Client: What is the target, and where is its site?

Consultant: It is a Ran GTPase-activating protein (RanGAP) from Fuerstiella marisgermanici, possibly just one domain of it. The site lies toward the C-terminal end and spans a helix, strands and nearby loops. The structures and binding outcomes here are all computed; none is a measurement.

Client: The target sequence is: MRWPWGEGGLNCVQAMPALEMLYLDNSQISDESFSEFAANCSSSNPKLSAVFLENCAITDASKAALLQLVQHPSMSKLRLTGTKISRAVFEELFAAAPELSFSYGIGGGAEE

The starting binder, a nanobody, is: QVKLQESGGGLVQPGGSLRLSCASSVPVYDIKSMGWYRQAPGKQRELVAGIDILGDTDYADSVKGRFTISRDDAKNTVFLQMNSLTTEDTAVYYCNAEYIENRRKYHYWGQGTQVTVSS

This is the structural model for those sequences.
Amino acid sequence: MRWPWGEGGLNCVQAMPALEMLYLDNSQISDESFSEFAANCSSSNPKLSAVFLENCAITDASKAALLQLVQHPSMSKLRLTGTKISRAVFEELFAAAPELSFSYGIGGGAEE
Amino acid sequence: QVKLQESGGGLVQPGGSLRLSCASSVPVYDIKSMGWYRQAPGKQRELVAGIDILGDTDYADSVKGRFTISRDDAKNTVFLQMNSLTTEDTAVYYCNAEYIENRRKYHYWGQGTQVTVSS
């Protein structure tokens, strides 16, 4: 499911027990709204397997929420490219769940 | 399925430079690690350089200081800049990707590009 812009959108996710994929790309989700979602997703969204956060403005304040999310029993993919998550936090996520398919914008592109 | 296409190989004089490219059919920022291996005639394939999703690099001792691996997320491409080449660098160079899907690791290989260093 691709999610429209705005924080009010995440509250309705709790009513979607069949949700497998959550697309939050380019959304204005805050660290607070993301934390509320992550705290409830194992119970509200037991089939959730992929979360896409490309270009979201979440920061290291979401570390605890991200650690909850990667421990979700059905989780297999987490896209973090273009977020404000630091390398240090990403390293912790990667160490906690090395079997997940991550994306992470590390920067340092190569010359052509 | 991840498809890898190498390019940039060729014939070069000792002391010269080449830049290898490995284009990926999927975003490189979705790939756990990518790297370059080489195989000279009669030898086993060996790791040359690797770069992981964190951007951390690793090099064979024989190429440290001369070769640089890098990633360009916009082009879905990994590069190997090879400087100060010697005849001992002559080999077929292969791109490799370690990709995770459904909590399983998959390895994908390109078909290789020939690098020949000859005076």

Numbering runs sequentially along each chain, with no antibody scheme. Each mutant is made from the running best and compared with it, beginning with this nanobody. What happens with phenylalanine in place of Ile100 and lysine in place of Glu101, both in CDR3?

Consultant: Predicted affinity decreases, and the mutant cannot be placed reliably on the target. Ile100 lies against target Glu99 and Ser101, while Glu101 forms a salt bridge with target Lys77. Lysine would turn that attraction into repulsion, though the bulkier ring could also be responsible.

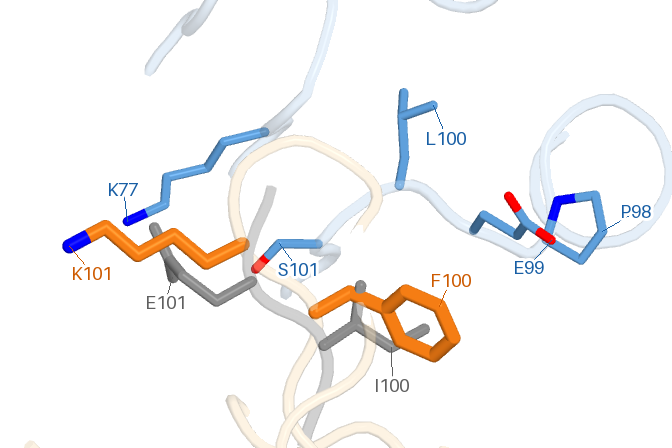
Phenylalanine in place of Ile100 and lysine in place of Glu101 near target Lys77, Glu99 and Ser101, with old side chains gray, new ones orange and target residues blue. Here and below, any dashes link polar atoms that lie close in one sampled model; a bond that most other predictions lack is treated as absent in the text.

Client: And isoleucine in place of Tyr29, in CDR1, with proline in place of Ile100?

Consultant: Computed binding goes down, with no dependable pose. Tyr29 rests on target Thr81, and the backbone of Ile100 hydrogen-bonds to target Ser101. Proline lacks an amide hydrogen and might disrupt that bond, but neither substitution is isolated.

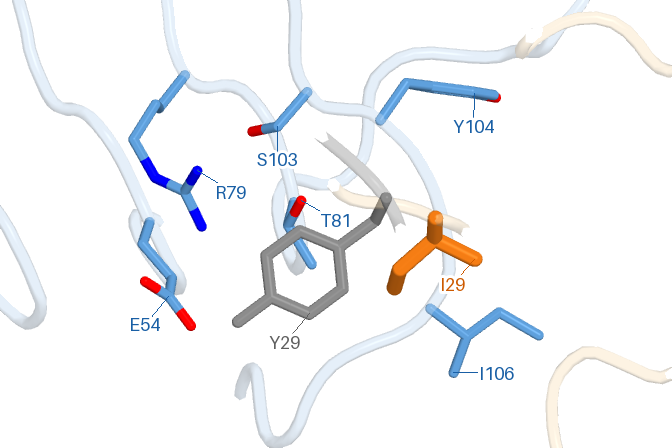
Isoleucine in place of Tyr29, near target Thr81 and Tyr104.

Client: What about valine in place of Ile53, in CDR2, with arginine in place of Ile100?

Consultant: The pair is predicted to destabilize the complex greatly, leaving its arrangement uncertain. Ile53 nestles against target Phe90, Phe102 and Ser103. Shorter valine may fill that greasy patch less well, while arginine puts a long, charged chain where a compact hydrophobic one sits.

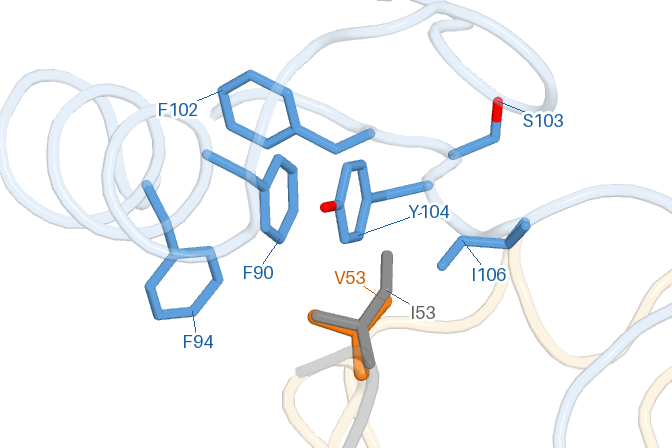
Valine in place of Ile53, beside target Phe90, Phe94 and Phe102.

Client: Suppose valine in place of Ile53 comes with lysine in place of Gly55?

Consultant: That is far inferior by the score, again without a trustworthy pose. Gly55 has no steady contact to lose, but its flexibility may help shape CDR2. Valine is common to both large losses, which is suggestive without proving it the cause.

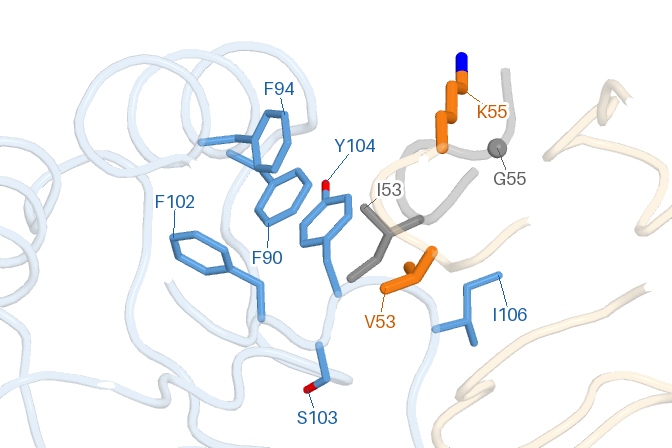
Valine in place of Ile53 and lysine in place of Gly55, near target Phe90, Phe102 and Ile106.

Client: How about glutamate in place of Tyr29 and asparagine in place of Asp52, in CDR2?

Consultant: Predicted affinity increases, and this becomes the running best. Glu29 keeps the contact with target Thr81 and adds both packing and a backbone-to-backbone hydrogen bond with target Tyr104. Binder Lys32 gains a hydrogen bond to the backbone of target Pro98, and framework Arg71 engages target Tyr104 and Ile106. Position 52 has no steady contact before or after. The nanobody seems to seat more snugly, though the credit cannot be divided.

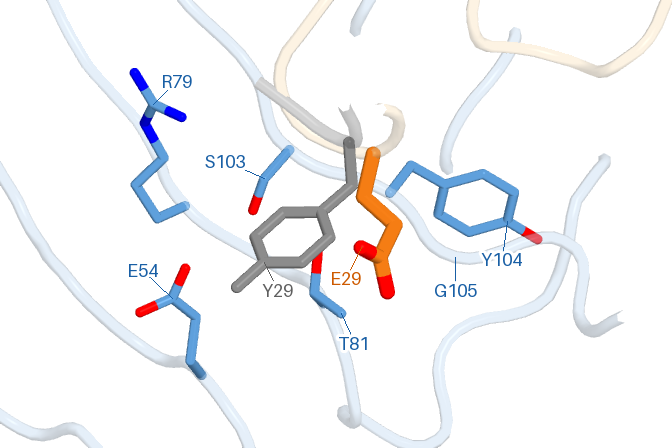
Glutamate in place of Tyr29, with target Thr81, Ser103 and Tyr104.

Client: What does glutamate in place of Asp30, in CDR1, do?

Consultant: Computed binding goes up, so it is carried forward. Either acid forms a salt bridge with target Arg79 while sitting near the like charge of target Glu54. Meanwhile binder Glu101 loses its bridge to target Lys77, and binder Asp72 and Asp73 lose contacts with the target's tail. The contacts do not explain the gain; perhaps the longer chain reaches the arginine more comfortably.

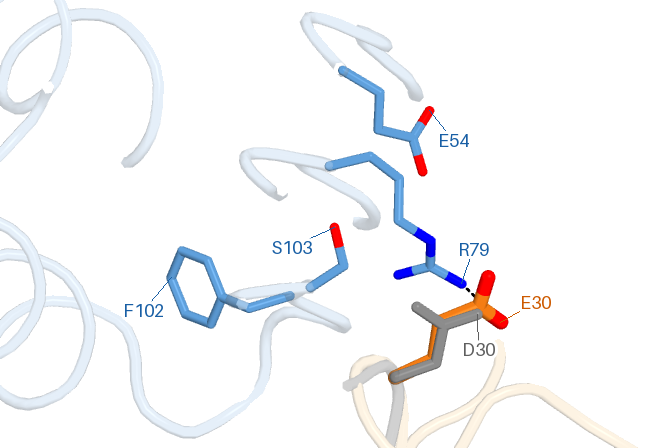
Glutamate in place of Asp30, near target Arg79 and Glu54.

Client: And tyrosine in place of Ile100?

Consultant: It is inferior by the score. The backbone hydrogen bond to target Ser101 survives, but packing shifts from target Leu100 to Glu99, and binder Leu54 picks up target Tyr104. Trading a hydrophobic partner for a charged one may be the cost, and this spot may simply fit isoleucine's shape better.

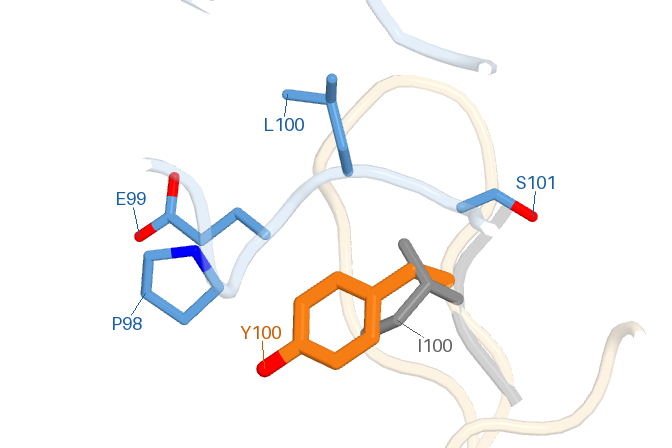
Tyrosine in place of Ile100, beside target Glu99, Leu100 and Ser101.

Client: What about glutamate in place of Leu54, in CDR2, with tyrosine in place of Gly55?

Consultant: Predicted affinity decreases sharply, and no convincing pose emerges. Leu54 covers Arg87, Phe90 and Glu91 on the target helix, with a backbone hydrogen bond to Arg87; Gly55 only grazes target Ile106. Glutamate would bring negative charge beside Glu91, and tyrosine may crowd the loop.

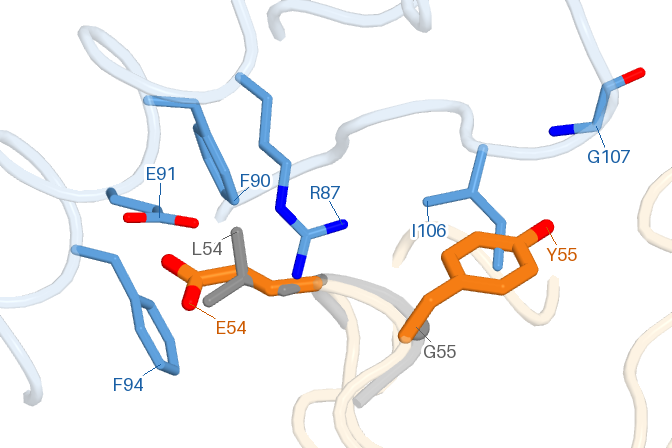
Glutamate in place of Leu54 and tyrosine in place of Gly55, overlaid on the earlier design's pose near target Arg87, Phe90, Glu91 and Ile106.

Client: How does proline in place of Ile53 fare?

Consultant: Computed binding goes down steeply, and the placement becomes unreliable. In the running best, Ile53 touches target Phe90, Phe94, Phe102 and Ser103. Proline probably cannot reach into that aromatic cluster, and it constrains the backbone too.

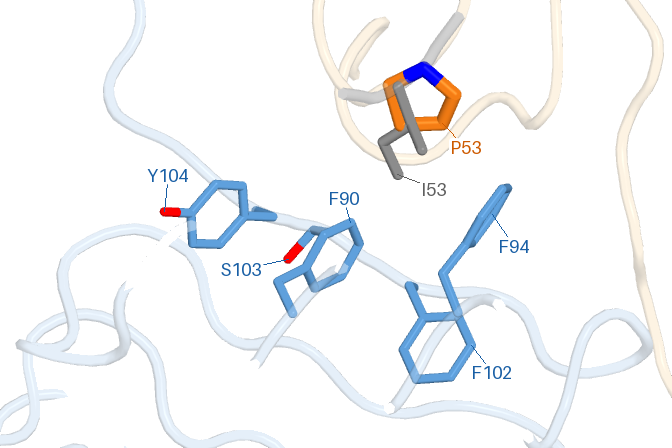
Proline in place of Ile53, facing target Phe90, Phe94 and Phe102.

Client: And phenylalanine in place of Leu54 with glutamate in place of Gly55?

Consultant: Together they are predicted to destabilize the complex. Phe54 adds target Phe94 to leucine's partners but loses the backbone hydrogen bond to target Arg87, and Glu55 finds no steady partner. Binder Glu29, Lys32 and Ile53 each shed a contact as well, suggesting that a local gain unsettles the wider fit.

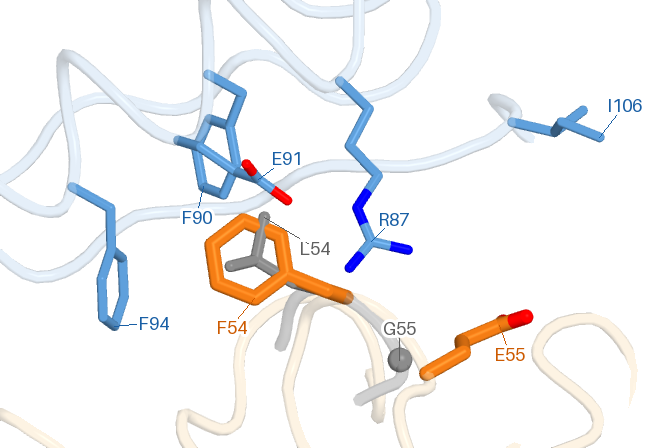
Phenylalanine in place of Leu54 and glutamate in place of Gly55, near target Arg87, Phe90, Phe94 and Ile106.

Client: What of leucine in place of Ile53 with proline in place of Leu54?

Consultant: This mutant is superior by the score and becomes the running best. Leu53 keeps isoleucine's partners and adds target Tyr104. Pro54 retains the backbone hydrogen bond to target Arg87 and lies against Phe90, Glu91 and Phe94 on that helix. Binder Asn52 also reaches Phe94, although Arg71 lets go of the target. Proline may stiffen the loop in a useful shape, but the gain belongs to the pair.

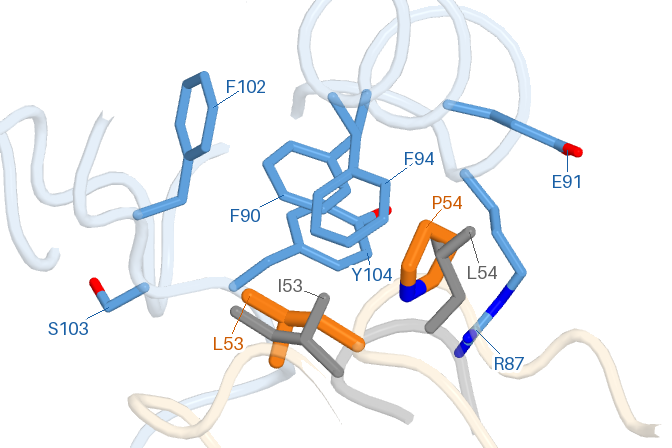
Leucine in place of Ile53 and proline in place of Leu54, with target Arg87, Phe90, Phe94 and Tyr104.

Client: What happens with aspartate in place of Gly55?

Consultant: Predicted affinity decreases greatly, with no reliable pose. Gly55 merely brushes target Arg87, so lost contacts explain little. Glycine permits backbone angles that other residues resist, and the loop may depend on that.

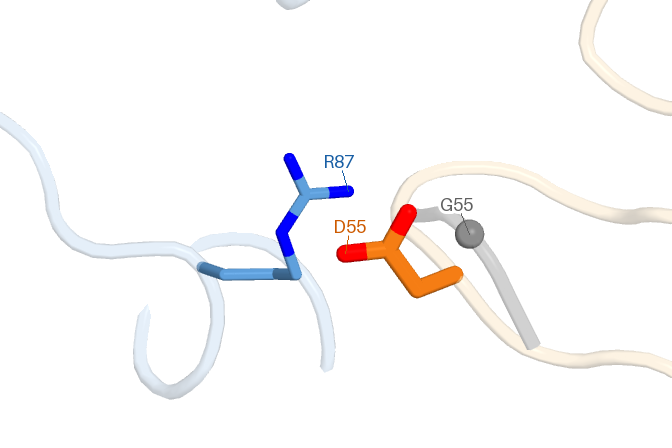
Aspartate in place of Gly55, overlaid on the earlier design's pose near target Arg87.

Client: And glutamate in place of Asp56, in CDR2, with threonine in place of Arg103, in CDR3?

Consultant: Computed binding goes down a long way, and the pose is unresolved. Arg103 forms a salt bridge with target Glu99, hydrogen-bonds to the backbone of target Met75 and touches target Ser76. Short, neutral threonine is unlikely to replace all that. Glutamate also keeps a negative charge near target Glu91, so both may contribute.

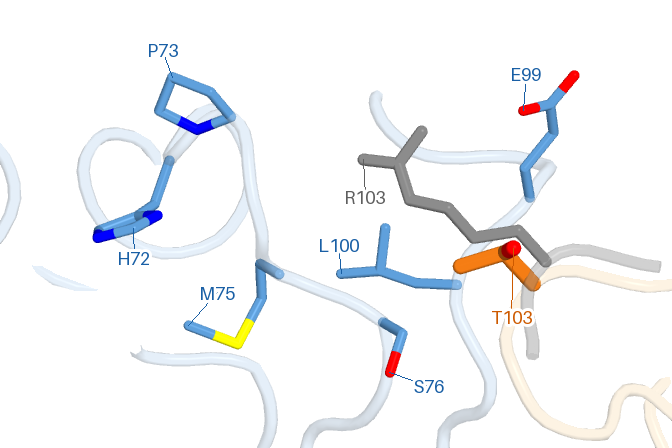
Threonine in place of Arg103, overlaid on the earlier design's pose near target Met75, Ser76 and Glu99.

Client: How about tryptophan in place of Tyr99 and glutamine in place of His107, both in CDR3?

Consultant: Predicted affinity is essentially unchanged, and the running best stays. Tyr99 only skims target Arg79, while tryptophan there and either residue at 107 make no steady contact. Binder Glu29 loses its packing on target Tyr104 at no evident cost. Both positions appear peripheral.

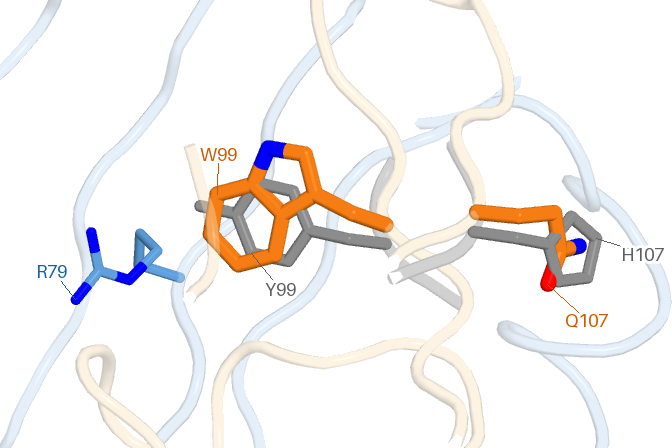
Tryptophan in place of Tyr99 and glutamine in place of His107, with target Arg79.

Client: What about arginine in place of Pro54?

Consultant: It is predicted to destabilize the complex severely, and the nanobody finds no credible placement. Arginine might in principle pair with target Glu91, but it would also approach target Arg87 and replace a compact nonpolar ring lying on target Phe90 and Phe94. Fit seems to matter more here.

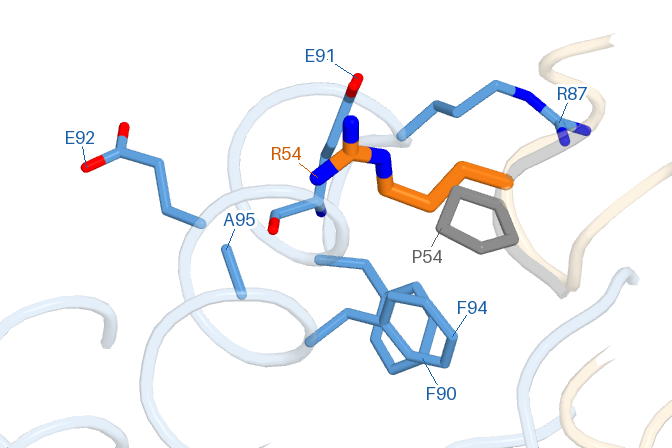
Arginine in place of Pro54, overlaid on the earlier design's pose near target Arg87, Phe90, Glu91 and Phe94.

Client: And proline in place of Glu30 with arginine in place of Tyr99?

Consultant: That mutant is much inferior by the score, and its pose is uncertain. Proline removes the acid that pairs with target Arg79, while arginine adds positive charge near that same residue. Either could spoil the local charge balance.

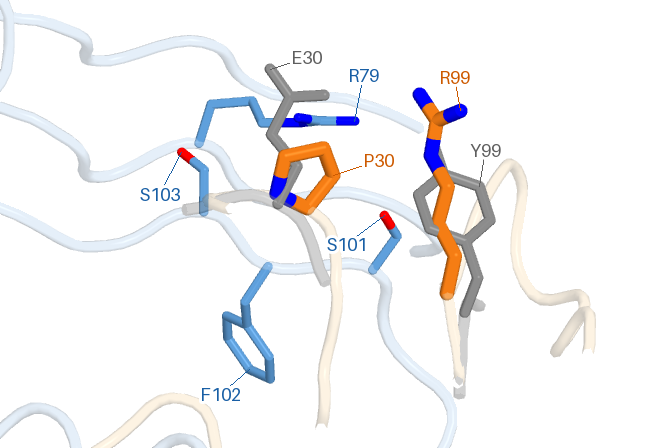
Proline in place of Glu30 and arginine in place of Tyr99, overlaid on the earlier design's pose near target Arg79 and Ser101.

Client: What does arginine in place of Asp56 do?

Consultant: It is predicted to stabilize the complex and joins the running best. Asp56 bridges to target Arg87 in the starting design, but by this stage it just sits near the like charge of target Glu91. Arginine turns that repulsion into a salt bridge, the likely source of the gain. Binder Arg71 also regains target Tyr104 and Ile106, and binder Asp73 hydrogen-bonds to the backbone of Ile106.

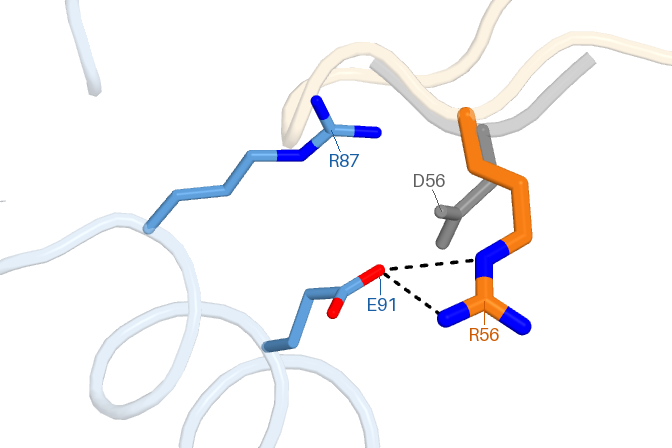
Arginine in place of Asp56, with target Arg87 and Glu91.

Client: How does phenylalanine in place of Pro54 fare?

Consultant: Predicted affinity decreases by a wide margin. The ring keeps target Phe90, Glu91 and Phe94 and adds Tyr104, but the backbone hydrogen bond to target Arg87 disappears. Binder Leu53 loses Phe90 and Phe94, and Asn52 loses Phe94. The large ring apparently displaces its neighbors from the hydrophobic patch.

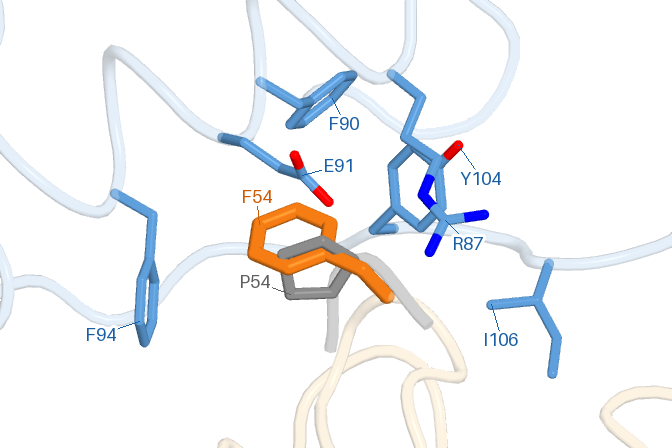
Phenylalanine in place of Pro54, among target Arg87, Phe90, Phe94 and Tyr104.

Client: And methionine in place of Glu29 with tryptophan in place of Gly55?

Consultant: Computed binding goes down, so neither is kept. Met29 holds the backbone hydrogen bond with target Tyr104 but packs on target Thr81 instead. Trp55 reaches target Tyr104 and Gly105, while binder Arg71 and Asp73 lose target Ile106. Tryptophan may be nudging that loop away, although its effect is not isolated.

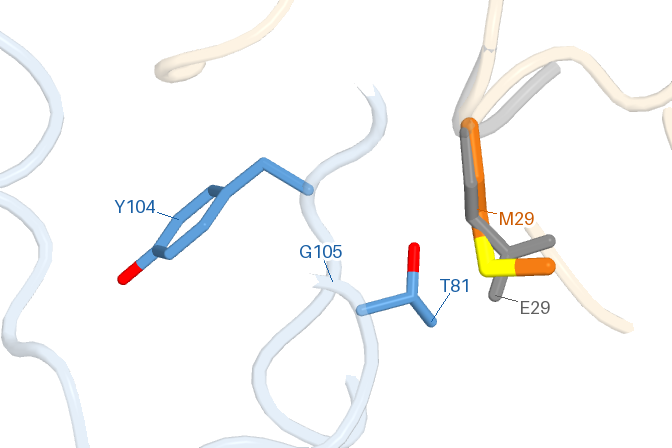
Methionine in place of Glu29, near target Thr81, Tyr104 and Gly105.

Client: Which design comes out best overall?

Consultant: The one carrying Glu29, Glu30, Asn52, Leu53, Pro54 and Arg56. It is far superior to the start by the score, and its interface is predicted with confidence. Its sequence is: QVKLQESGGGLVQPGGSLRLSCASSVPVEEIKSMGWYRQAPGKQRELVAGINLPGRTDYADSVKGRFTISRDDAKNTVFLQMNSLTTEDTAVYYCNAEYIENRRKYHYWGQGTQVTVSS

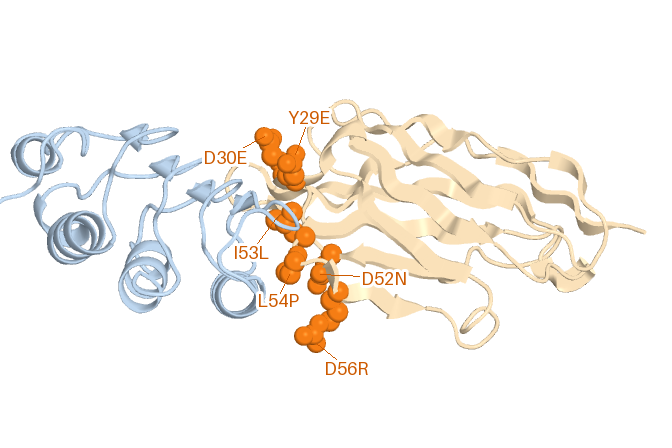
The whole final complex, with the target pale blue, the binder pale orange and side chains that differ from the start as orange spheres.

Client: So what does this target want from a binder?

Consultant: The predictions favor compact hydrophobic packing on target Phe90, Phe94 and Phe102, supplied by binder Leu53 and Pro54, with a backbone hydrogen bond to target Arg87 and glycine kept at binder position 55. Around that core they favor complementary charges: binder Glu30 for target Arg79, binder Arg56 for target Glu91 and binder Arg103 for target Glu99. Backbone hydrogen bonds secure the edges, from binder Ile100 to target Ser101 and from binder Glu29 to target Tyr104, helped by framework Arg71 and Asp73.

In the binder, they disfavor proline at 53, bulky or charged residues at 54 and tyrosine at 100. Every mutant that shortens residue 53 or replaces Gly55 or Ile100 loses ground, though many carry a second substitution. Above all, avoid a larger side chain that gains contacts of its own at its neighbors' expense.